A binder to this site on Brevibacillus nitrite reductase faces a mixed chemical problem: exposed hydrocarbon and tyrosine rings lie among acidic side chains and free backbone groups. Covering the oily surface means stripping water from its polar neighbors.

Target sequence: MGEFTKTITIGQVEEFPVQLGRVVQVGEERICVFRLLDGSMYALEDKSPYRGGPISEGIVSGKYVYDPLYDWKICLESGQVQEPDTGQVKIYQLQVIGDIVTVNME

Starting minibinder, 91 residues: QRETYHYRYTITLPDGTIVNAQSSTNLSESELEKIAKQVREFLKENPGIDLDKDGASAIIKLKLPDRKEKYRARLIKQEQGYFLIVREEEQ

Folding the sequences together gives this model.
């Protein structure tokens, strides 16, 4: 990570519901953020590669989310759509310092 | 947001298990009862199924006799109960 990384505070950890997607608008980008049972957090573009379904409305299972329109399985860590489907979702890096959540806008 | 294009339901099984469902079509109470019964039967017939694995799910082909189209449910284990994604099968 370079010294010119832009980071934006998006809230406190407690503001993100466990196992549910929450949309944060950062500039022109809709970012869905997931907080999992193990405390890990992930951020992805809120748009499925197939027909643009809002990933934030999807169903979380482990470190995957099933999109709400066509139940495509998307890896929360990589943004990679799992077989038999194909595609990639933009991921964002999150940092949690104390209870403050920031997102890297690179 | 596409709130008008999917329907949400909560079903409590006789043993108290909560099943939350998201469906591409509006489901009647009678259909929800049939789905709940089929989920229970699926779980009884597959007692060794491991839905606790990361990202695990199972597909149940639904029997909904009043529908011309074929439907399926993706079953996902939740911390307290299950979640179903109900949608039409492609022909």
């Amino acid at each position: 990570m370079g010294e010119f990384t832009k980071t934006i505070t998006i809230g406190q950890v407690e503001e993100f519901p466990v196992q549910l997607g929450r949309v944060v608008q950062v500039g022109e980008e809709r970012i869905c953020v997931f907080r999992l049972l193990d405390g890990s957090m992930y951020a992805l573009e809120d748009k499925s590669p197939y027909r643009g379904g809002p990933i934030s409305e999807g169903i979380v299972s482990g470190k995957y989310v099933y999109d709400p329109l066509y139940d495509w399985k998307i890896c929360l860590e990589s943004g990679q759509v799992q077989e038999p489907d194909t595609g990639q979702v933009k991921i964002y890096q999150l940092q949690v310092i104390g209870d403050i959540v920031t997102v890297n806008m690179e | 947001q596409r709130e008008t294009y999917h329907y949400r339901y909560t079903i409590t099984l006789p043993d108290g298990t909560i099943v939350n469902a998201q469906s591409s079509t509006n489901l009647s109470e009678s259909e929800l009862e049939k789905i709940a019964k089929q989920v229970r039967e699926f779980l009884k017939e597959n007692p060794g199924i491991d839905l606790d694995k990361d990202g695990a799910s199972a597909i149940i082909k639904l029997k909904l006799p009043d529908r011309k189209e074929k439907y399926r449910a993706r079953l996902i284990k939740q911390e307290q109960g299950y979640f179903l994604i109900v949608r039409e099968e492609e022909q």

All structures and binding outcomes here are computed rather than measured. Each variant changes the binder and is compared with the parent, the best design so far.

## Variant 1: positions 2, 85, 87

The changes are R to K at position 2, I to T at 85 and R to G at 87. Binder R2 touches target L69; I85 covers target I59, Y66 and D71; R87 meets target Y70 and pairs with D71. A loss is predicted. No reliable complex emerges, possibly reflecting the missing salt bridge.

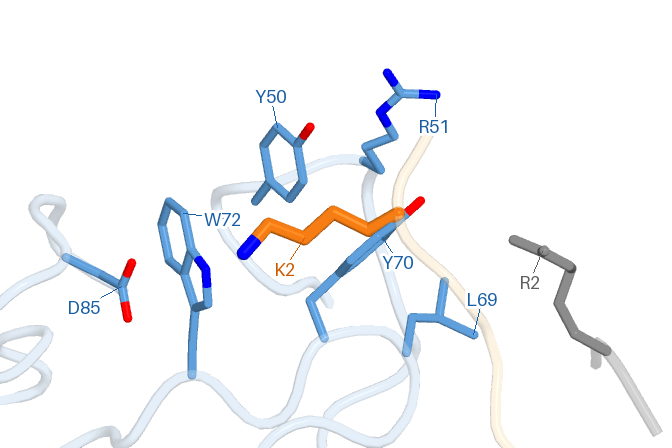
R to K at position 2, overlaid on the parent's pose, with the old side chain gray, the new orange, and target residues including L69 and Y70 blue. Here and below, any dashes link polar atoms that lie close in one sampled model; the discussion ignores those that don't recur across predictions.

## Variant 2: positions 2, 54, 55

R to L at position 2 accompanies D to W at 54 and G to W at 55. Binder loop residue D54 contacts target G62, K63 and Y64, while G55's backbone hydrogen-bonds to target Y66 and K73. The calculation disfavors this variant and leaves its placement uncertain. Two indoles may crowd the loop.

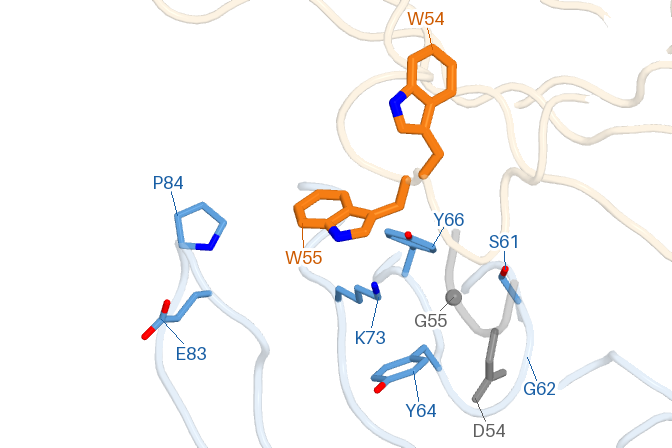
Tryptophans at 54 and 55, overlaid on the parent's pose near target Y64, Y66 and K73.

## Variant 3: positions 56, 83, 85

A to G at position 56, which grazes target S61 and Y66, joins F to A at 83 and I to T at 85, both against target I59. Predicted affinity is about unchanged, and the parent stays. Binder T85 and Y5 now hydrogen-bond to target D71, perhaps offsetting a lost salt bridge from binder R72.

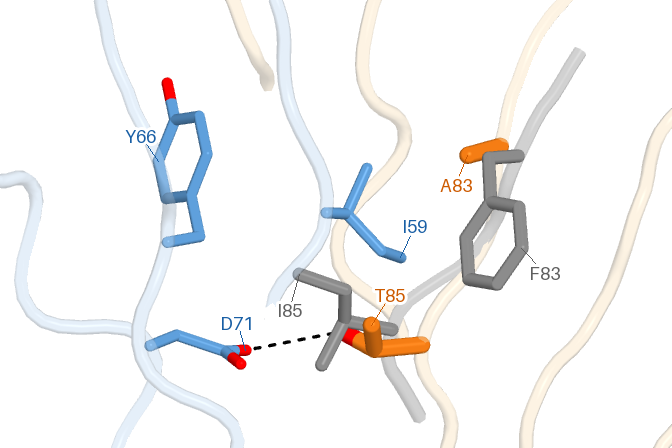
Alanine at 83 and threonine at 85, with target I59, Y66 and D71.

## Variant 4: positions 22, 74, 79

This variant carries Q to I at position 22, R to A at 74 and E to D at 79. Binder Q22 skims target E57, I59 and P68; R74 meets target Y66 and pairs with D71; E79 touches target L37. Affinity is expected to fall. No dependable structure results, though losing arginine's charge is a plausible cause.

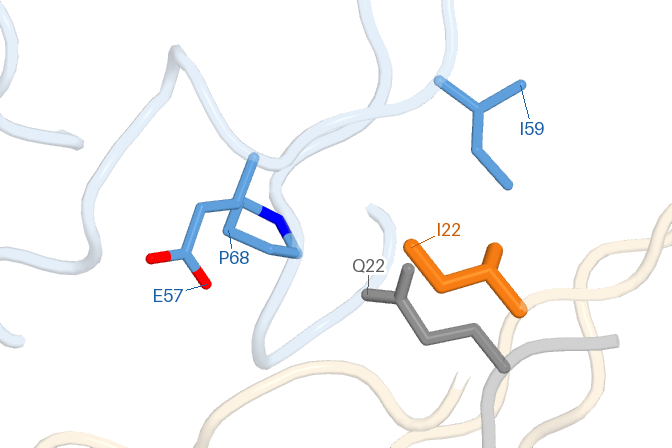
Q to I at position 22, with target E57, I59 and P68.

## Variant 5: positions 55, 69, 85

G to P at position 55 alters the hydrogen-bonding loop, E to R at 69 a residue without steady contacts, and I to V at 85 a neighbor of target I59. The result is a predicted loss, with no settled binding geometry. Proline may distort the loop.

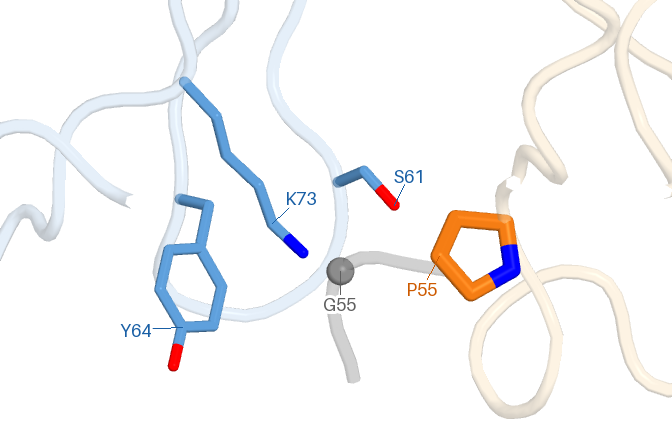
G to P at position 55, overlaid on the parent's pose near target S61, Y64 and K73.

## Variant 6: positions 6, 22, 85

H to L at position 6 and Q to Y at 22 replace residues that brush target E57, alongside I to V at 85. Together they are expected to reduce affinity. The modelled complex is too uncertain to say why.

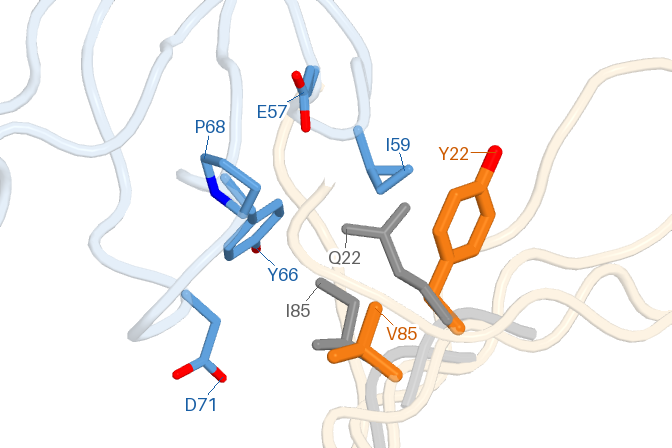
Tyrosine at 22 and valine at 85, overlaid on the parent's pose near target E57, I59 and Y66.

## Variant 7: position 8

R to T at position 8 shortens a first-strand residue that just reaches target E57. Predicted affinity holds about level, and the parent is retained. Threonine makes no lasting contact, suggesting that arginine contributes little in this parent.

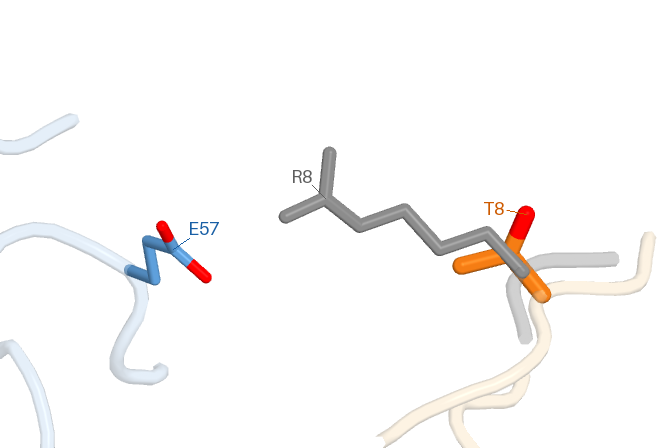
R to T at position 8, with target E57.

## Variant 8: positions 54, 65, 83

D to E at position 54, beside target K63, comes with P to K at 65, which lacks steady contacts, and F to Y at 83, against target I59. The set is disfavored by the calculation. Without a trustworthy complex, the cause remains open.

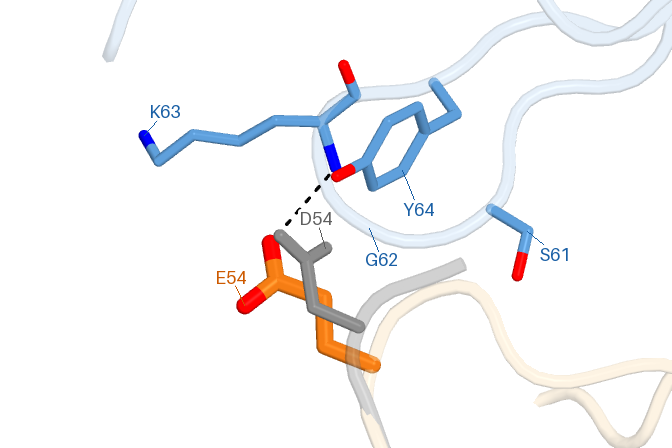
D to E at position 54, with target G62, K63 and Y64.

## Variant 9: positions 54, 55, 79

D to E at position 54 and G to Y at 55 enlarge the loop facing target Y64 and Y66, while E to K at 79 reverses a charge beside target L37. Weaker binding is predicted, in no definite orientation. Bulk at 55 may obstruct the backbone's approach.

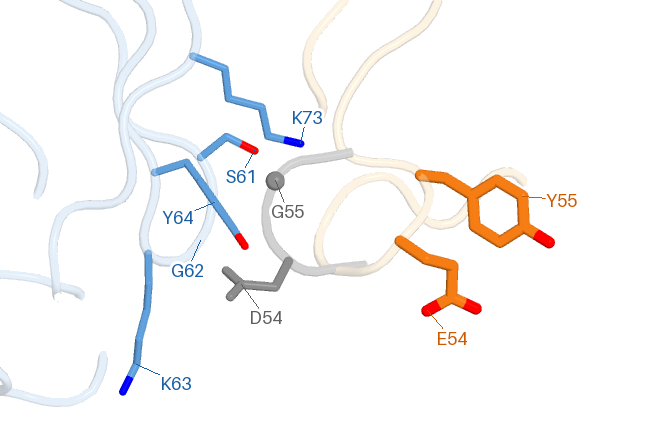
Glutamate at 54 and tyrosine at 55, overlaid on the parent's pose near target S61, Y64 and K73.

## Variant 10: positions 22, 24, 78

The changes are Q to L at position 22, S to A at 24 and Q to N at 78. Both glutamines graze target I59, and the serine has no steady partner. A large gain is predicted, making this the parent. Binder L22 packs against target I59 and P68, N78 hydrogen-bonds to target V60's backbone, and binder R8 pairs with target E57. Hydrophobic burial and polar pairing may both help, but no change is isolated.

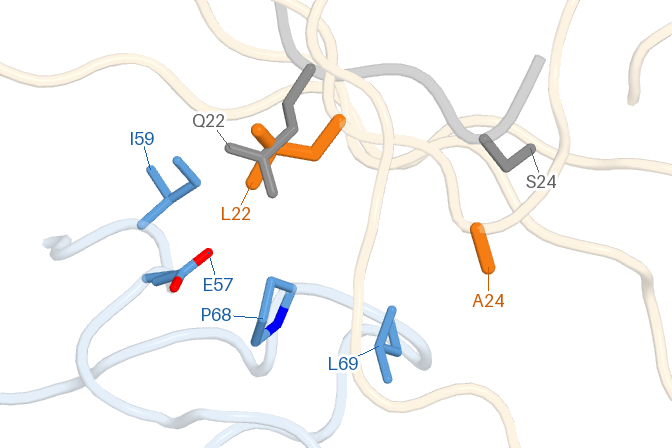
Leucine at 22 and alanine at 24, with target I59, P68 and L69.

## Variant 11: position 74

R to G at position 74 removes a fourth-strand side chain that lies on target Y66 and pairs with D71. The predicted loss is large. Glycine scarcely reaches target D71, and binder S57 loses its hydrogen bond to target Y66. Arginine probably supplies both charge complementarity and packing.

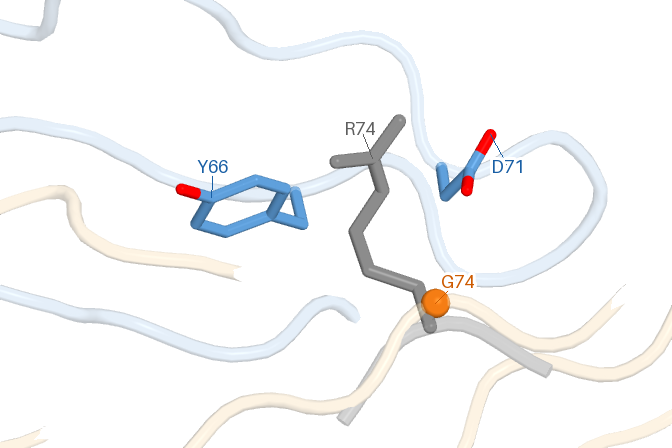
R to G at position 74, with target Y66 and D71.

## Variant 12: positions 2, 4, 22

R to S at position 2, now without steady contacts, accompanies T to H at 4, which skims the target's R51 loop, and L to Q at 22, against target I59 and P68. The calculation favors the trio, which is carried forward. Binder H4 and Q22 hydrogen-bond to the backbones of target R51 and E57 respectively, a likely source of the gain. Leucine at 22 appears dispensable.

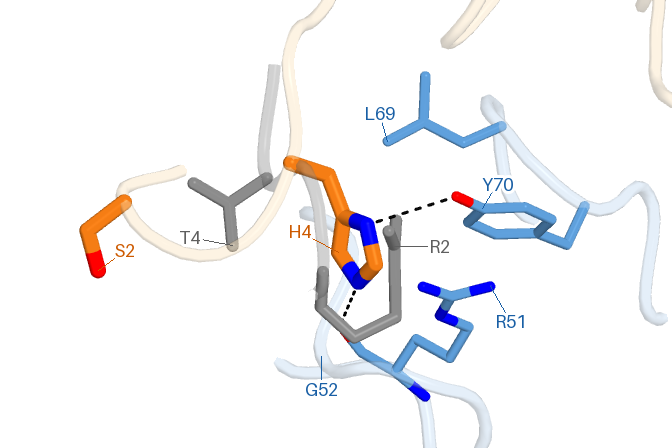
Serine at 2 and histidine at 4, with target R51, G52 and L69.

## Variant 13: position 6

H to I at position 6 replaces a loop residue that hydrogen-bonds to target E57 and rests against E57, P68 and L69. This is expected to enhance affinity, and the variant becomes the parent. Isoleucine keeps the packing without the bond, while binder H4 settles against target G53 and P54. Branched hydrocarbon probably suits the proline and leucine surface better.

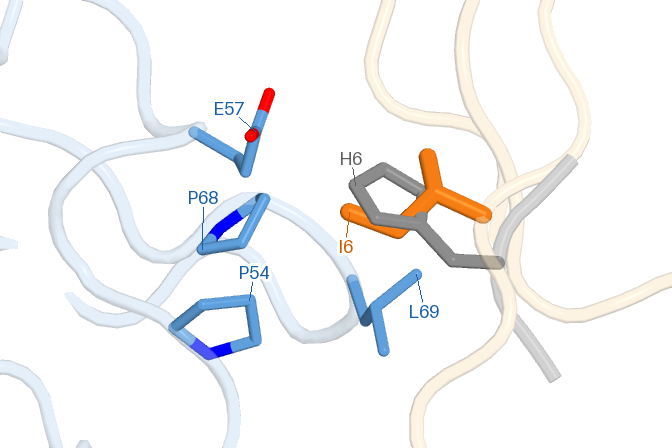
H to I at position 6, with target E57, P68 and L69.

## Variant 14: positions 8, 55, 74

R to K at position 8, G to P at 55 and R to E at 74 alter, respectively, partners of target E57, S61 and D71. The calculation strongly disfavors them and yields no credible complex. Proline lacks a backbone hydrogen-bond donor, and glutamate likely repels target D71.

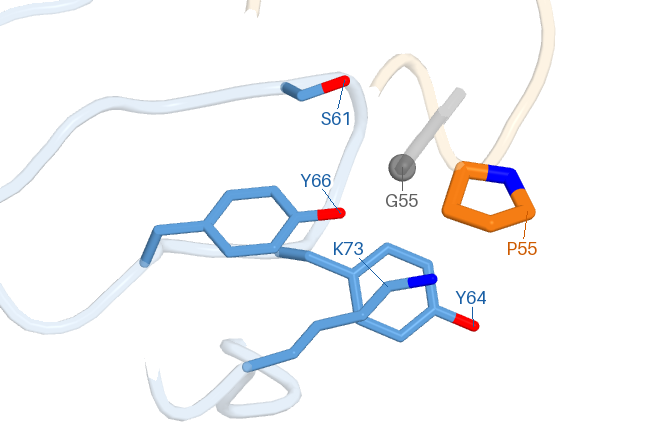
G to P at position 55, overlaid on the parent's pose near target S61, Y66 and K73.

## Variant 15: position 6

I to Y at position 6 puts a phenol where isoleucine meets target E57, P68 and L69. Predicted affinity falls. Tyrosine hydrogen-bonds to target E57 but leaves P68, and binder A24 loses its packing against target L69. Fit seems to matter more here than a hydrogen bond.

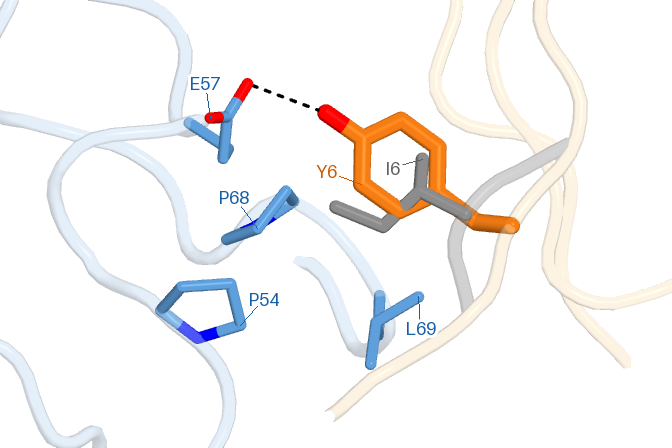
I to Y at position 6, with target E57, P68 and L69.

## Variant 16: glycine at 85

I to G at position 85 removes a fifth-strand side chain touching target I59, L69 and D71. This is expected to reduce affinity sharply. Glycine only brushes target D71, probably leaving a hydrophobic gap.

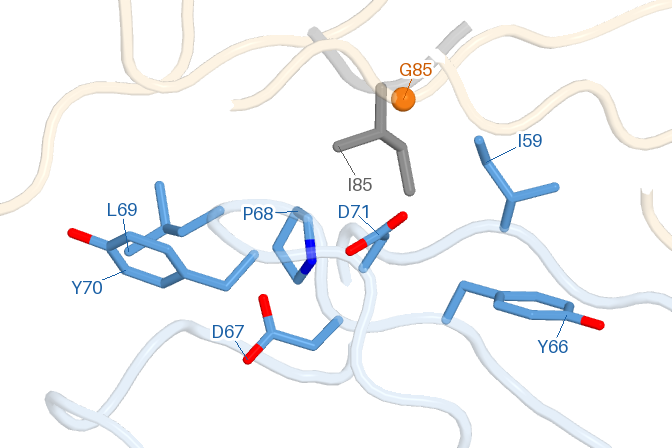
I to G at position 85, with target I59, L69 and D71.

## Variant 17: threonine at 85

I to T at position 85 offers those same neighbors a smaller, polar branch. A large loss is predicted. Threonine makes only glancing contacts, suggesting that this parent needs hydrocarbon bulk here. Variant 3 tolerates the same change amid different residues, so context appears to matter.

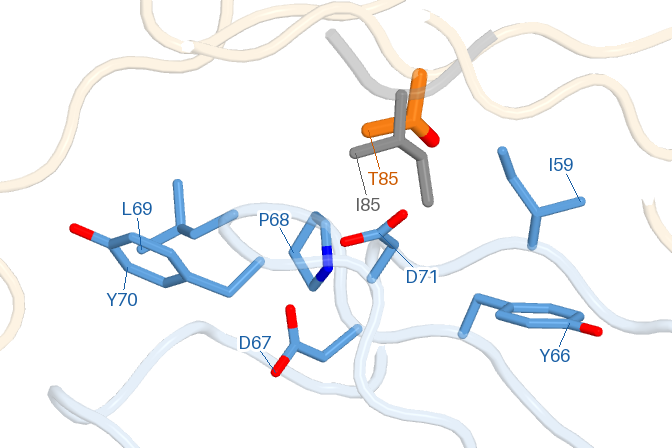
I to T at position 85, with target I59, P68 and D71.

## What the target asks of a binder

Variant 13 ranks best overall, with predicted binding far above that of the start.

Its sequence: QSEHYIYRYTITLPDGTIVNAQSATNLSESELEKIAKQVREFLKENPGIDLDKDGASAIIKLKLPDRKEKYRARLIKNEQGYFLIVREEEQ

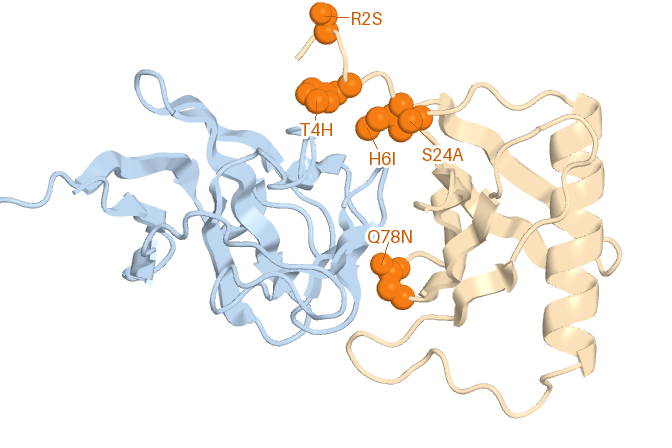
The final complex, with the target pale blue, the binder pale orange and side chains that differ from the start as orange spheres.

The predictions favor nonpolar cover for target I59, P68 and L69, supplied by binder I6 and I85 with support from A24, I76 and F83. They also favor positive charge around target D71, where binder R72, R74 and R87 converge, although only R74 is tested alone.

Polar groups complete the modelled interface. Binder H4, Q22 and N78 hydrogen-bond to the target backbone, binder R8 pairs with target E57, and glycine at 55 brings its own backbone to target S61, Y66 and K73.

The calculations argue against removing the arginine at 74, shrinking 85 in the final design, or placing a polar ring at 6. Proline and bulky residues at 55 also look unfavorable, though they appear only alongside other changes.